Target, a DUF4232 domain-containing protein from Streptomyces (possibly one domain of it): MFRFEVYAHAPNDHVVIKAVNTSSTRSCLVYNHPLIRFGGAKDPLPLLKGSNVMGGDVETVRPKGAVWASIPTATAAQKGSGKKTYATVEFSGSDLNGAPKGPPQRVDFRNAPVAVGASQVTYWQSTLNRAESYTKPKG
Starting binder, a nanobody: QVQLVESGGGLVQPGGSLRLSCAASRSLSDFSLVGWYRQAPGKERESVASHLSSGRTNYADSVKGRFTISRDNAKNTVYLQMNSLKPEDTAVYYCTTADKRTDFLSWGQGTQVTVSS

The predicted pose of the binder on its target:
Amino acid sequence: MFRFEVYAHAPNDHVVIKAVNTSSTRSCLVYNHPLIRFGGAKDPLPLLKGSNVMGGDVETVRPKGAVWASIPTATAAQKGSGKKTYATVEFSGSDLNGAPKGPPQRVDFRNAPVAVGASQVTYWQSTLNRAESYTKPKG
Amino acid sequence: QVQLVESGGGLVQPGGSLRLSCAASRSLSDFSLVGWYRQAPGKERESVASHLSSGRTNYADSVKGRFTISRDNAKNTVYLQMNSLKPEDTAVYYCTTADKRTDFLSWGQGTQVTVSS
Repeated sequence: MFRFEVYAHAPNDHVVIKAVNTSSTRSCLVYNHPLIRFGGAKDPLPLLKGSNVMGGDVETVRPKGAVWASIPTATAAQKGSGKKTYATVEFSGSDLNGAPKGPPQRVDFRNAPVAVGASQVTYWQSTLNRAESYTKPKG
Repeated sequence: QVQLVESGGGLVQPGGSLRLSCAASRSLSDFSLVGWYRQAPGKERESVASHLSSGRTNYADSVKGRFTISRDNAKNTVYLQMNSLKPEDTAVYYCTTADKRTDFLSWGQGTQVTVSS
């Protein structure tokens, strides 16, 4: 139902996760934040606290619509943290524990490896601009 | 499958109140979300109020402080108390559930709310 896309932004100051509802007819809910692991990491990235200002912890994704989350990565890039060539992404469930729901999807970045380091991911946001508003400005 | 039957819509003057009801054919515990969406002429369907299985409630900014979602689990019924109604609230209101397994939304047939003098 959903396809994940992951984009690293130059000069590696943030990463965007996009989830596309591939249904032409059905709306679907997404909860909390993406559970994303880079390069075989044991644990998913923790939530960026405070990123739930608009829309709370649930977003509706209309048919062919999308939802976005972002990860600030400027510190990892400056420290020269190891670059990763793939991630696995899965949805969080609706319960308070946020247990994983549905199968994880692999996203490859062989052409644009990313440094993530010890970073955090936002809640799902209804627009790209809102997701990116949680990444720190350069300098 | 779930059947959702809305009632309580109608014509009301600005500043008035209405209470919408939605009877579900299944236990409300089957859903990760129960709630209300609305669709005004020429606009896309939008979320108005929702009650998540976690207990959290969410409201559209345009209705905060005026609308209250509630539920009666014993009756499998969801309510929307709408106060201080404005002409901008004129729409078809749909009862909405999200299935816990699939997160697909289901809709009732809708009830018309018209706010007009």

Residues are numbered sequentially along each chain shown, so the nanobody numbers do not follow an antibody scheme. The site on the target combines strand residues (N21, C28, L29, Y31, V58 and T60) with loop residues (M1, S23, R26, S27, M54, D57, R62, S94, D95, L96 and K101). It offers greasy surface at L29, V58 and L96, and charge at R26, D57, R62, D95 and K101.

In the starting nanobody, CDR3 carries much of the contact. D103 pairs with L29 backbone to backbone, and its side chain reaches Y31 and K101; F104 lies against M1, R26 and C28; L105 pairs with the backbone of S27 and covers S27 and L29. A98 also rests on L29, and the backbone of K100 hydrogen-bonds to the target's K101. In CDR1, S32 hydrogen-bonds to Y31 and L33 sits on L29. In CDR2, L52 meets V58, S54 meets L96, and R56 forms a salt bridge with D57. From the framework, Y37 bonds to T60 and E44 pairs with R62.

Structures and outcomes alike are computed, not measured: each effect is read by comparing how a structure prediction model scores the interfaces. Whether any of these nanobodies binds in reality is unknown.

Trial 1 makes the mutation D103E in CDR3 of the starting sequence. D103 forms a salt bridge with K101, hydrogen-bonds to Y31 and pairs with the backbone of L29. Predicted affinity rises, and E103 enters the parent sequence. The glutamate keeps all of these interactions and adds packing against L29 and K101, while S53 in CDR2 gains a hydrogen bond to S94. A likely reason is that the longer side chain covers more of the target while keeping its negative charge beside K101.

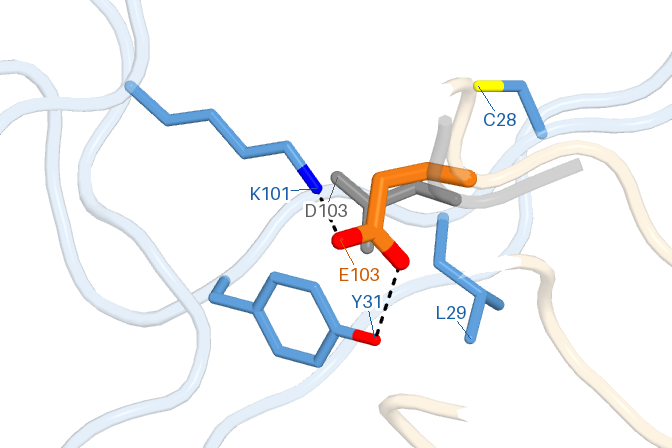
D103E, with the old side chain in gray, the new one in orange and target residues C28, L29, Y31 and K101 in blue. These views use one predicted model apiece and draw its polar contacts as dashes; a bond that most other predictions lack is treated as absent in the text.

Trial 2 combines E103D and F104Q, neighbors in CDR3. In the parent sequence E103 holds L29, Y31 and K101, and F104 lies on R26 and C28. The pair ranks lower, and the parent sequence stands. The model settles on no reliable placement for the variant, so there are no new contacts to read. Trial 1 already shows aspartate ranking below glutamate at 103, which probably accounts for part of the fall; whether glutamine adds to it is not separated.

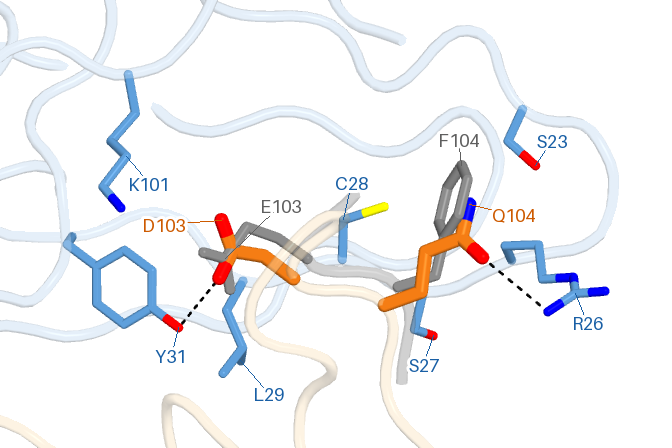
E103D and F104Q beside target residues S23, R26, S27, C28, L29, Y31 and K101.

Trial 3 combines S54L in CDR2 with E103S in CDR3. S54 rests against D95, while E103 makes its salt bridge to K101 and its contacts with L29 and Y31. The double mutant is disfavored by the calculation and is not carried forward. Its pose is again too uncertain to interpret. Serine has no charge to offer K101, which may contribute, but the share due to leucine at 54 remains open.

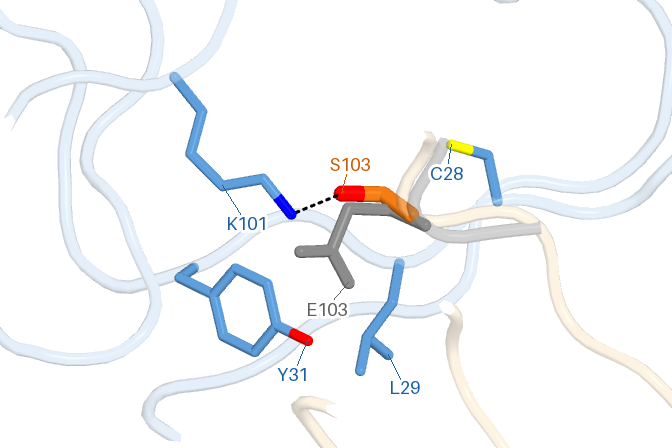
E103S beside target residues C28, L29, Y31 and K101.

Trial 4 pairs L33M in CDR1 with F104Y in CDR3. L33 touches L29 and V58; F104 covers R26 and C28. This combination ranks higher, and both mutations join the parent sequence. M33 keeps L29 but gives up V58, whereas Y104 keeps its earlier contacts and adds S23. The tyrosine may help by remaining aromatic while bringing a polar hydroxyl to a partly polar patch, though the two mutations are not tested apart.

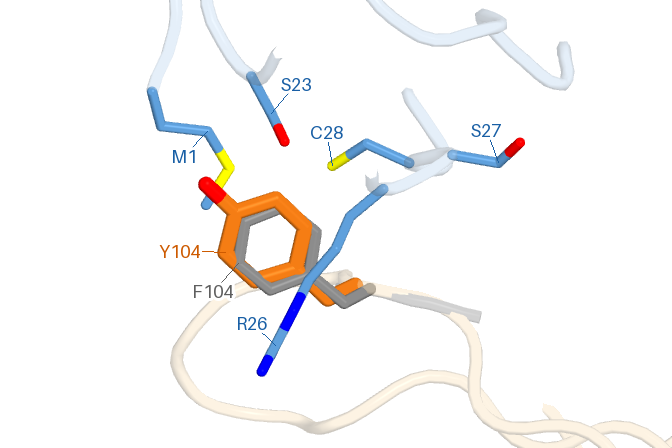
F104Y beside target residues M1, S23, R26, S27 and C28.

Trial 5 changes two CDR2 positions, S54D and R56T. S54 sits against D95, and R56 packs on D57 and forms a salt bridge with it. Predicted affinity falls, and the parent sequence is unchanged. The side chain of D54 now hydrogen-bonds to the backbone of L96, but T56 makes only slight contact with L96. The lost charge pairing with D57 is a plausible cost, one that the new hydrogen bond does not appear to repay.

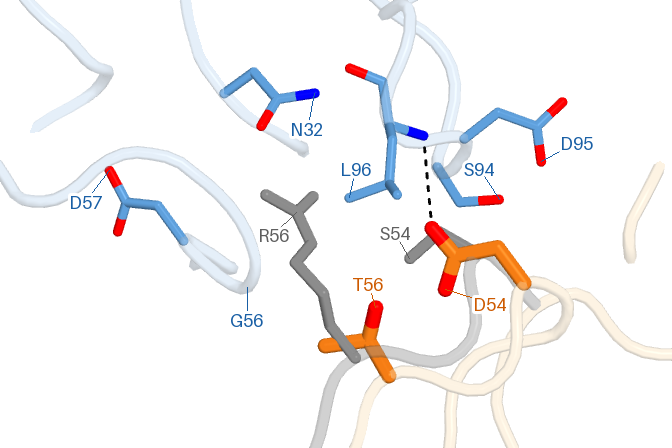
S54D and R56T beside target residues N32, G56, D57, S94, D95 and L96.

Trial 6 brings four mutations together: S54G, R56F and T57I in CDR2, and T102Y in CDR3. S54 touches D95, R56 pairs with D57, T57 has no steady contact with the target, and T102 only grazes C28. The set is favored by the calculation, and all four mutations are carried forward. G54 has light contact with S94 and D95, F56 packs on L96, I57 still has no steady partner, and Y102 lies on M1. The backbone of R101 gains a hydrogen bond to the target's K101, while S32 loses its bond to Y31. The gain may reflect two aromatic rings meeting the hydrophobic side chains of L96 and M1, but it belongs to the set as a whole.

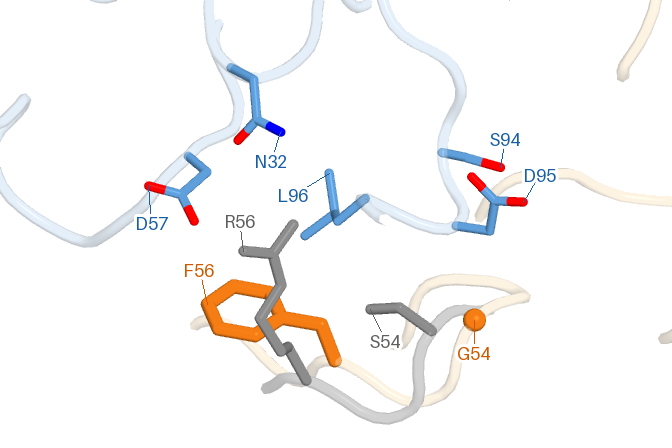
S54G and R56F beside target residues N32, D57, S94, D95 and L96.

Trial 7 tests Y104I alone. In CDR3, the side chain of Y104 hydrogen-bonds to the backbone of M1 and packs on S23, R26 and C28. Predicted affinity falls steeply, and Y104 stays. I104 reaches only M1 and R26, and neighboring Y102 loses its contact with M1. Isoleucine is greasy but has neither an aromatic ring nor a hydroxyl, which probably explains much of the drop.

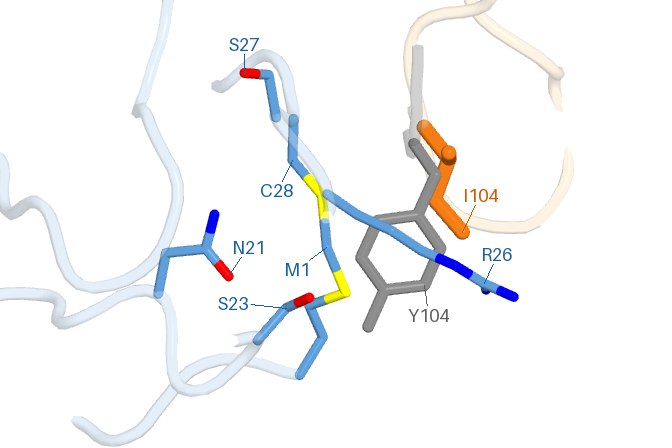
Y104I beside target residues M1, N21, S23, R26, S27 and C28.

Trial 8 is S32D, in CDR1. S32 makes only marginal contact with the target's Y31 and S94. The mutant ranks far lower, so serine is retained. No dependable pose emerges, and the slight contacts of the old residue do not explain so large a loss. One possibility is that the aspartate brings a negative charge without a clear partner.

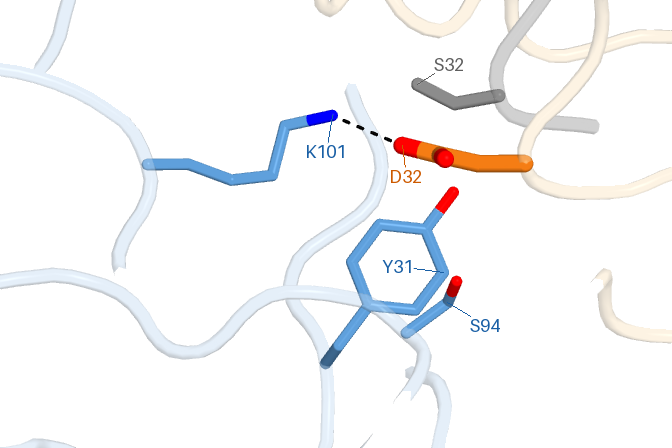
S32D beside target residues Y31, S94 and K101.

Trial 9 makes G54S and F56R together in CDR2. G54 lightly touches S94 and D95, and F56 covers L96. The pair is disfavored by the calculation, and the parent sequence keeps glycine and phenylalanine. Yet the contacts look richer: the side chain of S54 hydrogen-bonds to the backbone of S94 and packs on D95 and L96, while R56 bonds to N32 and restores the salt bridge with D57. The contact list therefore does not explain the result. The lost aromatic cover on L96 may matter, and the outcome suggests that the G54 and F56 pair contributes to the gain in trial 6.

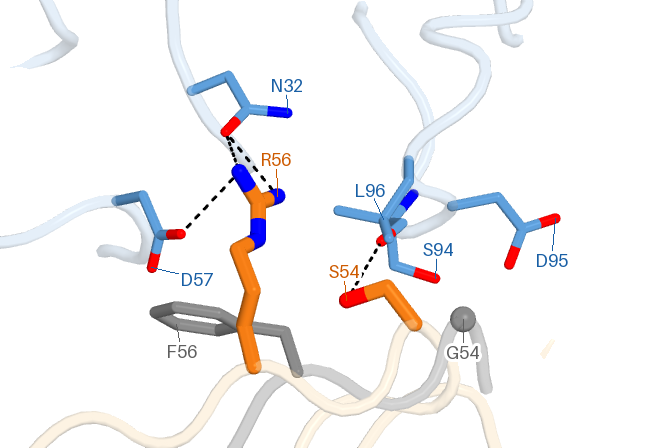
G54S and F56R beside target residues N32, D57, S94, D95 and L96.

Trial 10 is S53D, also in CDR2, where S53 hydrogen-bonds to S94. Predicted affinity is essentially unchanged, and the parent sequence keeps its serine. D53 makes the same hydrogen bond. Both side chains are small and polar, which may be why the exchange is neutral.

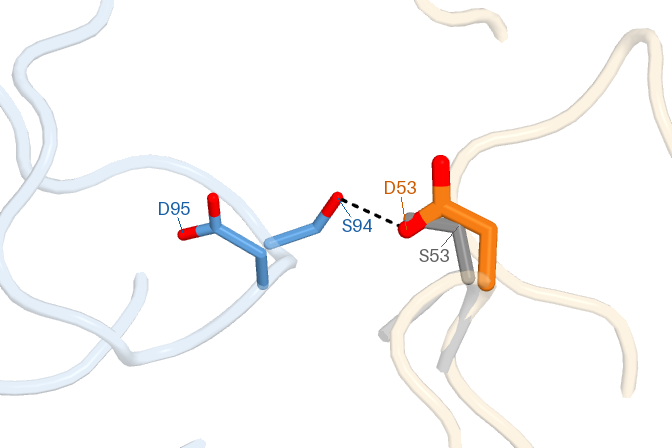
S53D beside target residues S94 and D95.

Trial 11 tests E103V alone. E103 pairs with the backbone of L29, packs on L29, Y31 and K101, and adds a hydrogen bond to Y31 and a salt bridge to K101. The mutant ranks far lower and is set aside. Its pose is unreliable, but valine can supply neither a charge for K101 nor a side-chain hydrogen bond for Y31, a likely source of the loss.

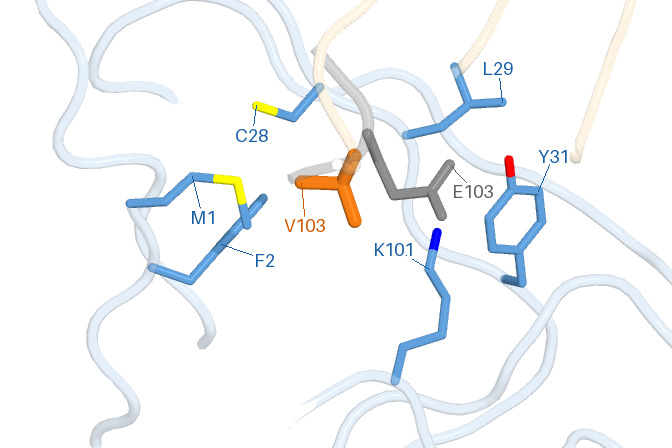
E103V beside target residues M1, F2, C28, L29, Y31 and K101.

Trial 12 combines L52I in CDR2 with A98I in CDR3. L52 packs on Y31, V58 and L96, and A98 rests on L29. The calculation strongly disfavors the pair, and neither mutation is kept. With no trustworthy pose, the contacts cannot assign the loss. Isoleucine has a different shape from leucine and is bulkier than alanine, so either site could be a poor fit.

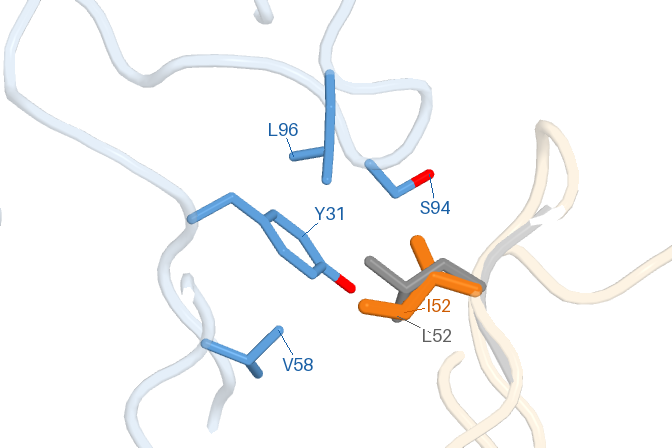
L52I laid onto the parent pose, beside target residues Y31, V58, S94 and L96.

Trial 13 joins F56R in CDR2 with Y102D, E103N and L105A in CDR3. F56 covers L96, Y102 lies on M1, E103 holds L29, Y31 and K101, and L105 pairs with the backbone of S27 while packing on S27 and L29. Predicted affinity drops sharply, and the parent sequence stands. No contacts can be read with confidence. Together the mutations remove two aromatic rings, a negative charge facing K101 and much of a greasy side chain, but their separate costs are unknown.

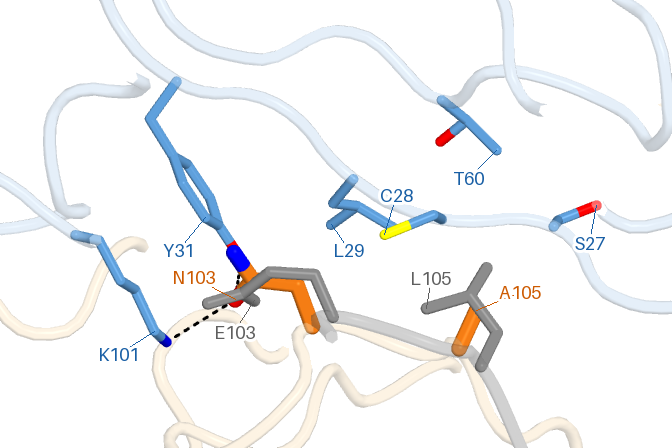
E103N and L105A beside target residues S27, C28, L29, Y31, T60 and K101.

Trial 14 tests L52V alone, at the position where leucine packs on Y31, V58 and L96. The mutant ranks far lower, and leucine remains. V52 still touches Y31 and now meets S94, but loses V58 and L96; S32 regains its hydrogen bond to Y31. The shorter valine probably leaves the two hydrophobic residues poorly covered.

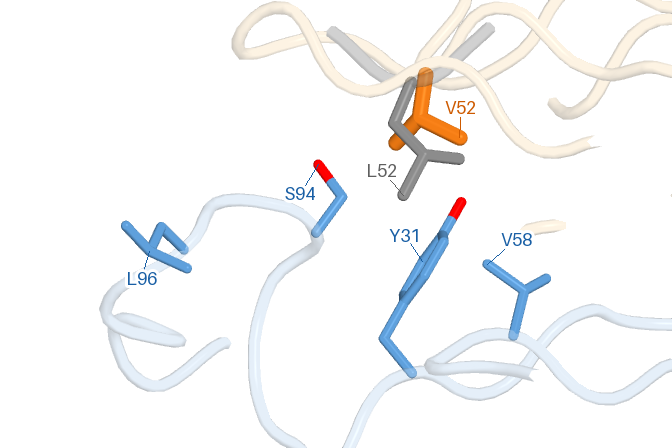
L52V beside target residues Y31, V58, S94 and L96.

Trial 15 combines M33R in CDR1, F56H in CDR2, and R101W and Y104D in CDR3. M33 sits on L29, F56 on L96, R101 hydrogen-bonds to K101 through its backbone, and Y104 contacts M1, S23, R26 and C28. The set falls far below the parent sequence and is not adopted. Its pose is not dependable. Placing a charged arginine where methionine met L29 is one plausible cost, but the four effects cannot be separated.

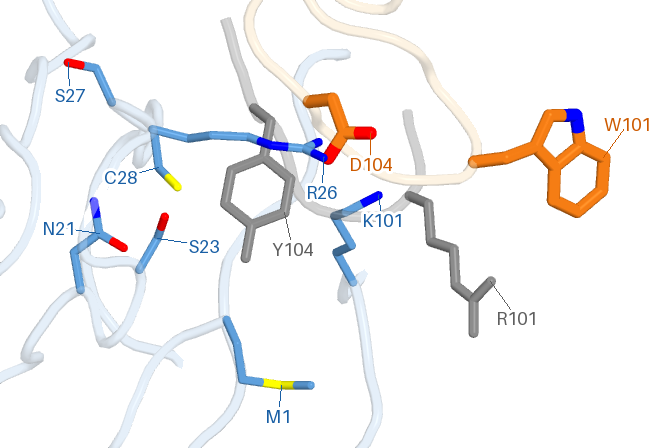
R101W and Y104D laid onto the parent pose, beside target residues M1, N21, S23, R26, S27, C28 and K101.

The overall best is the parent sequence established in trial 6. It carries L33M, S54G, R56F, T57I, T102Y, D103E and F104Y, and ranks far above the starting nanobody, with moderate confidence in its modelled interface.

Final binder: QVQLVESGGGLVQPGGSLRLSCAASRSLSDFSMVGWYRQAPGKERESVASHLSGGFINYADSVKGRFTISRDNAKNTVYLQMNSLKPEDTAVYYCTTADKRYEYLSWGQGTQVTVSS

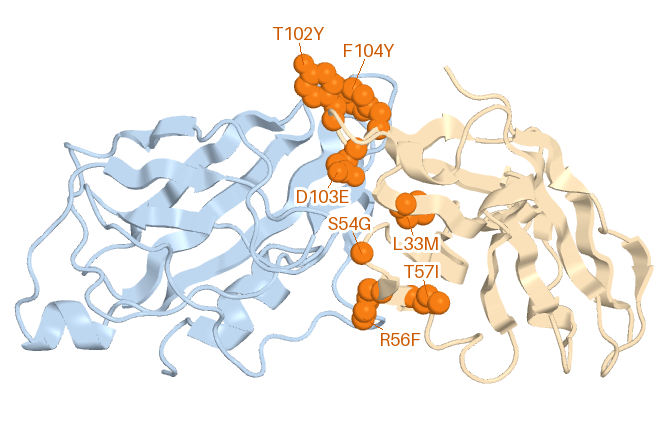
The whole final complex, with the target in pale blue, the nanobody in pale orange and the side chains that differ from the start as orange spheres.

For this target, the predictions favor a nanobody whose CDR3 supplies both charge and aromatic surface. Position 103 wants a long, negatively charged side chain for K101 and Y31: glutamate outranks aspartate and valine in single tests, and variants with serine or asparagine there also fall, though in company. Position 104 favors tyrosine over isoleucine; phenylalanine, glutamine and aspartate were compared only alongside other changes. Position 52 wants leucine to cover V58 and L96. Valine is clearly disfavored, and isoleucine fares badly together with A98I.

Other lessons are less certain. Glycine at 54 with phenylalanine at 56 outranks serine with arginine, even though the latter makes more polar contacts. Methionine at 33 and tyrosine at 102 arrive in favorable combinations, so their own worth is unproven. Leucine at 105 and alanine at 98 are best retained for now, since their replacements appear only in losing sets. Position 53 tolerates serine or aspartate, but aspartate at 32 is best avoided. Y37, E44 and K100 are never varied, so their contacts with T60, R62 and K101 are reasonable to preserve but untested.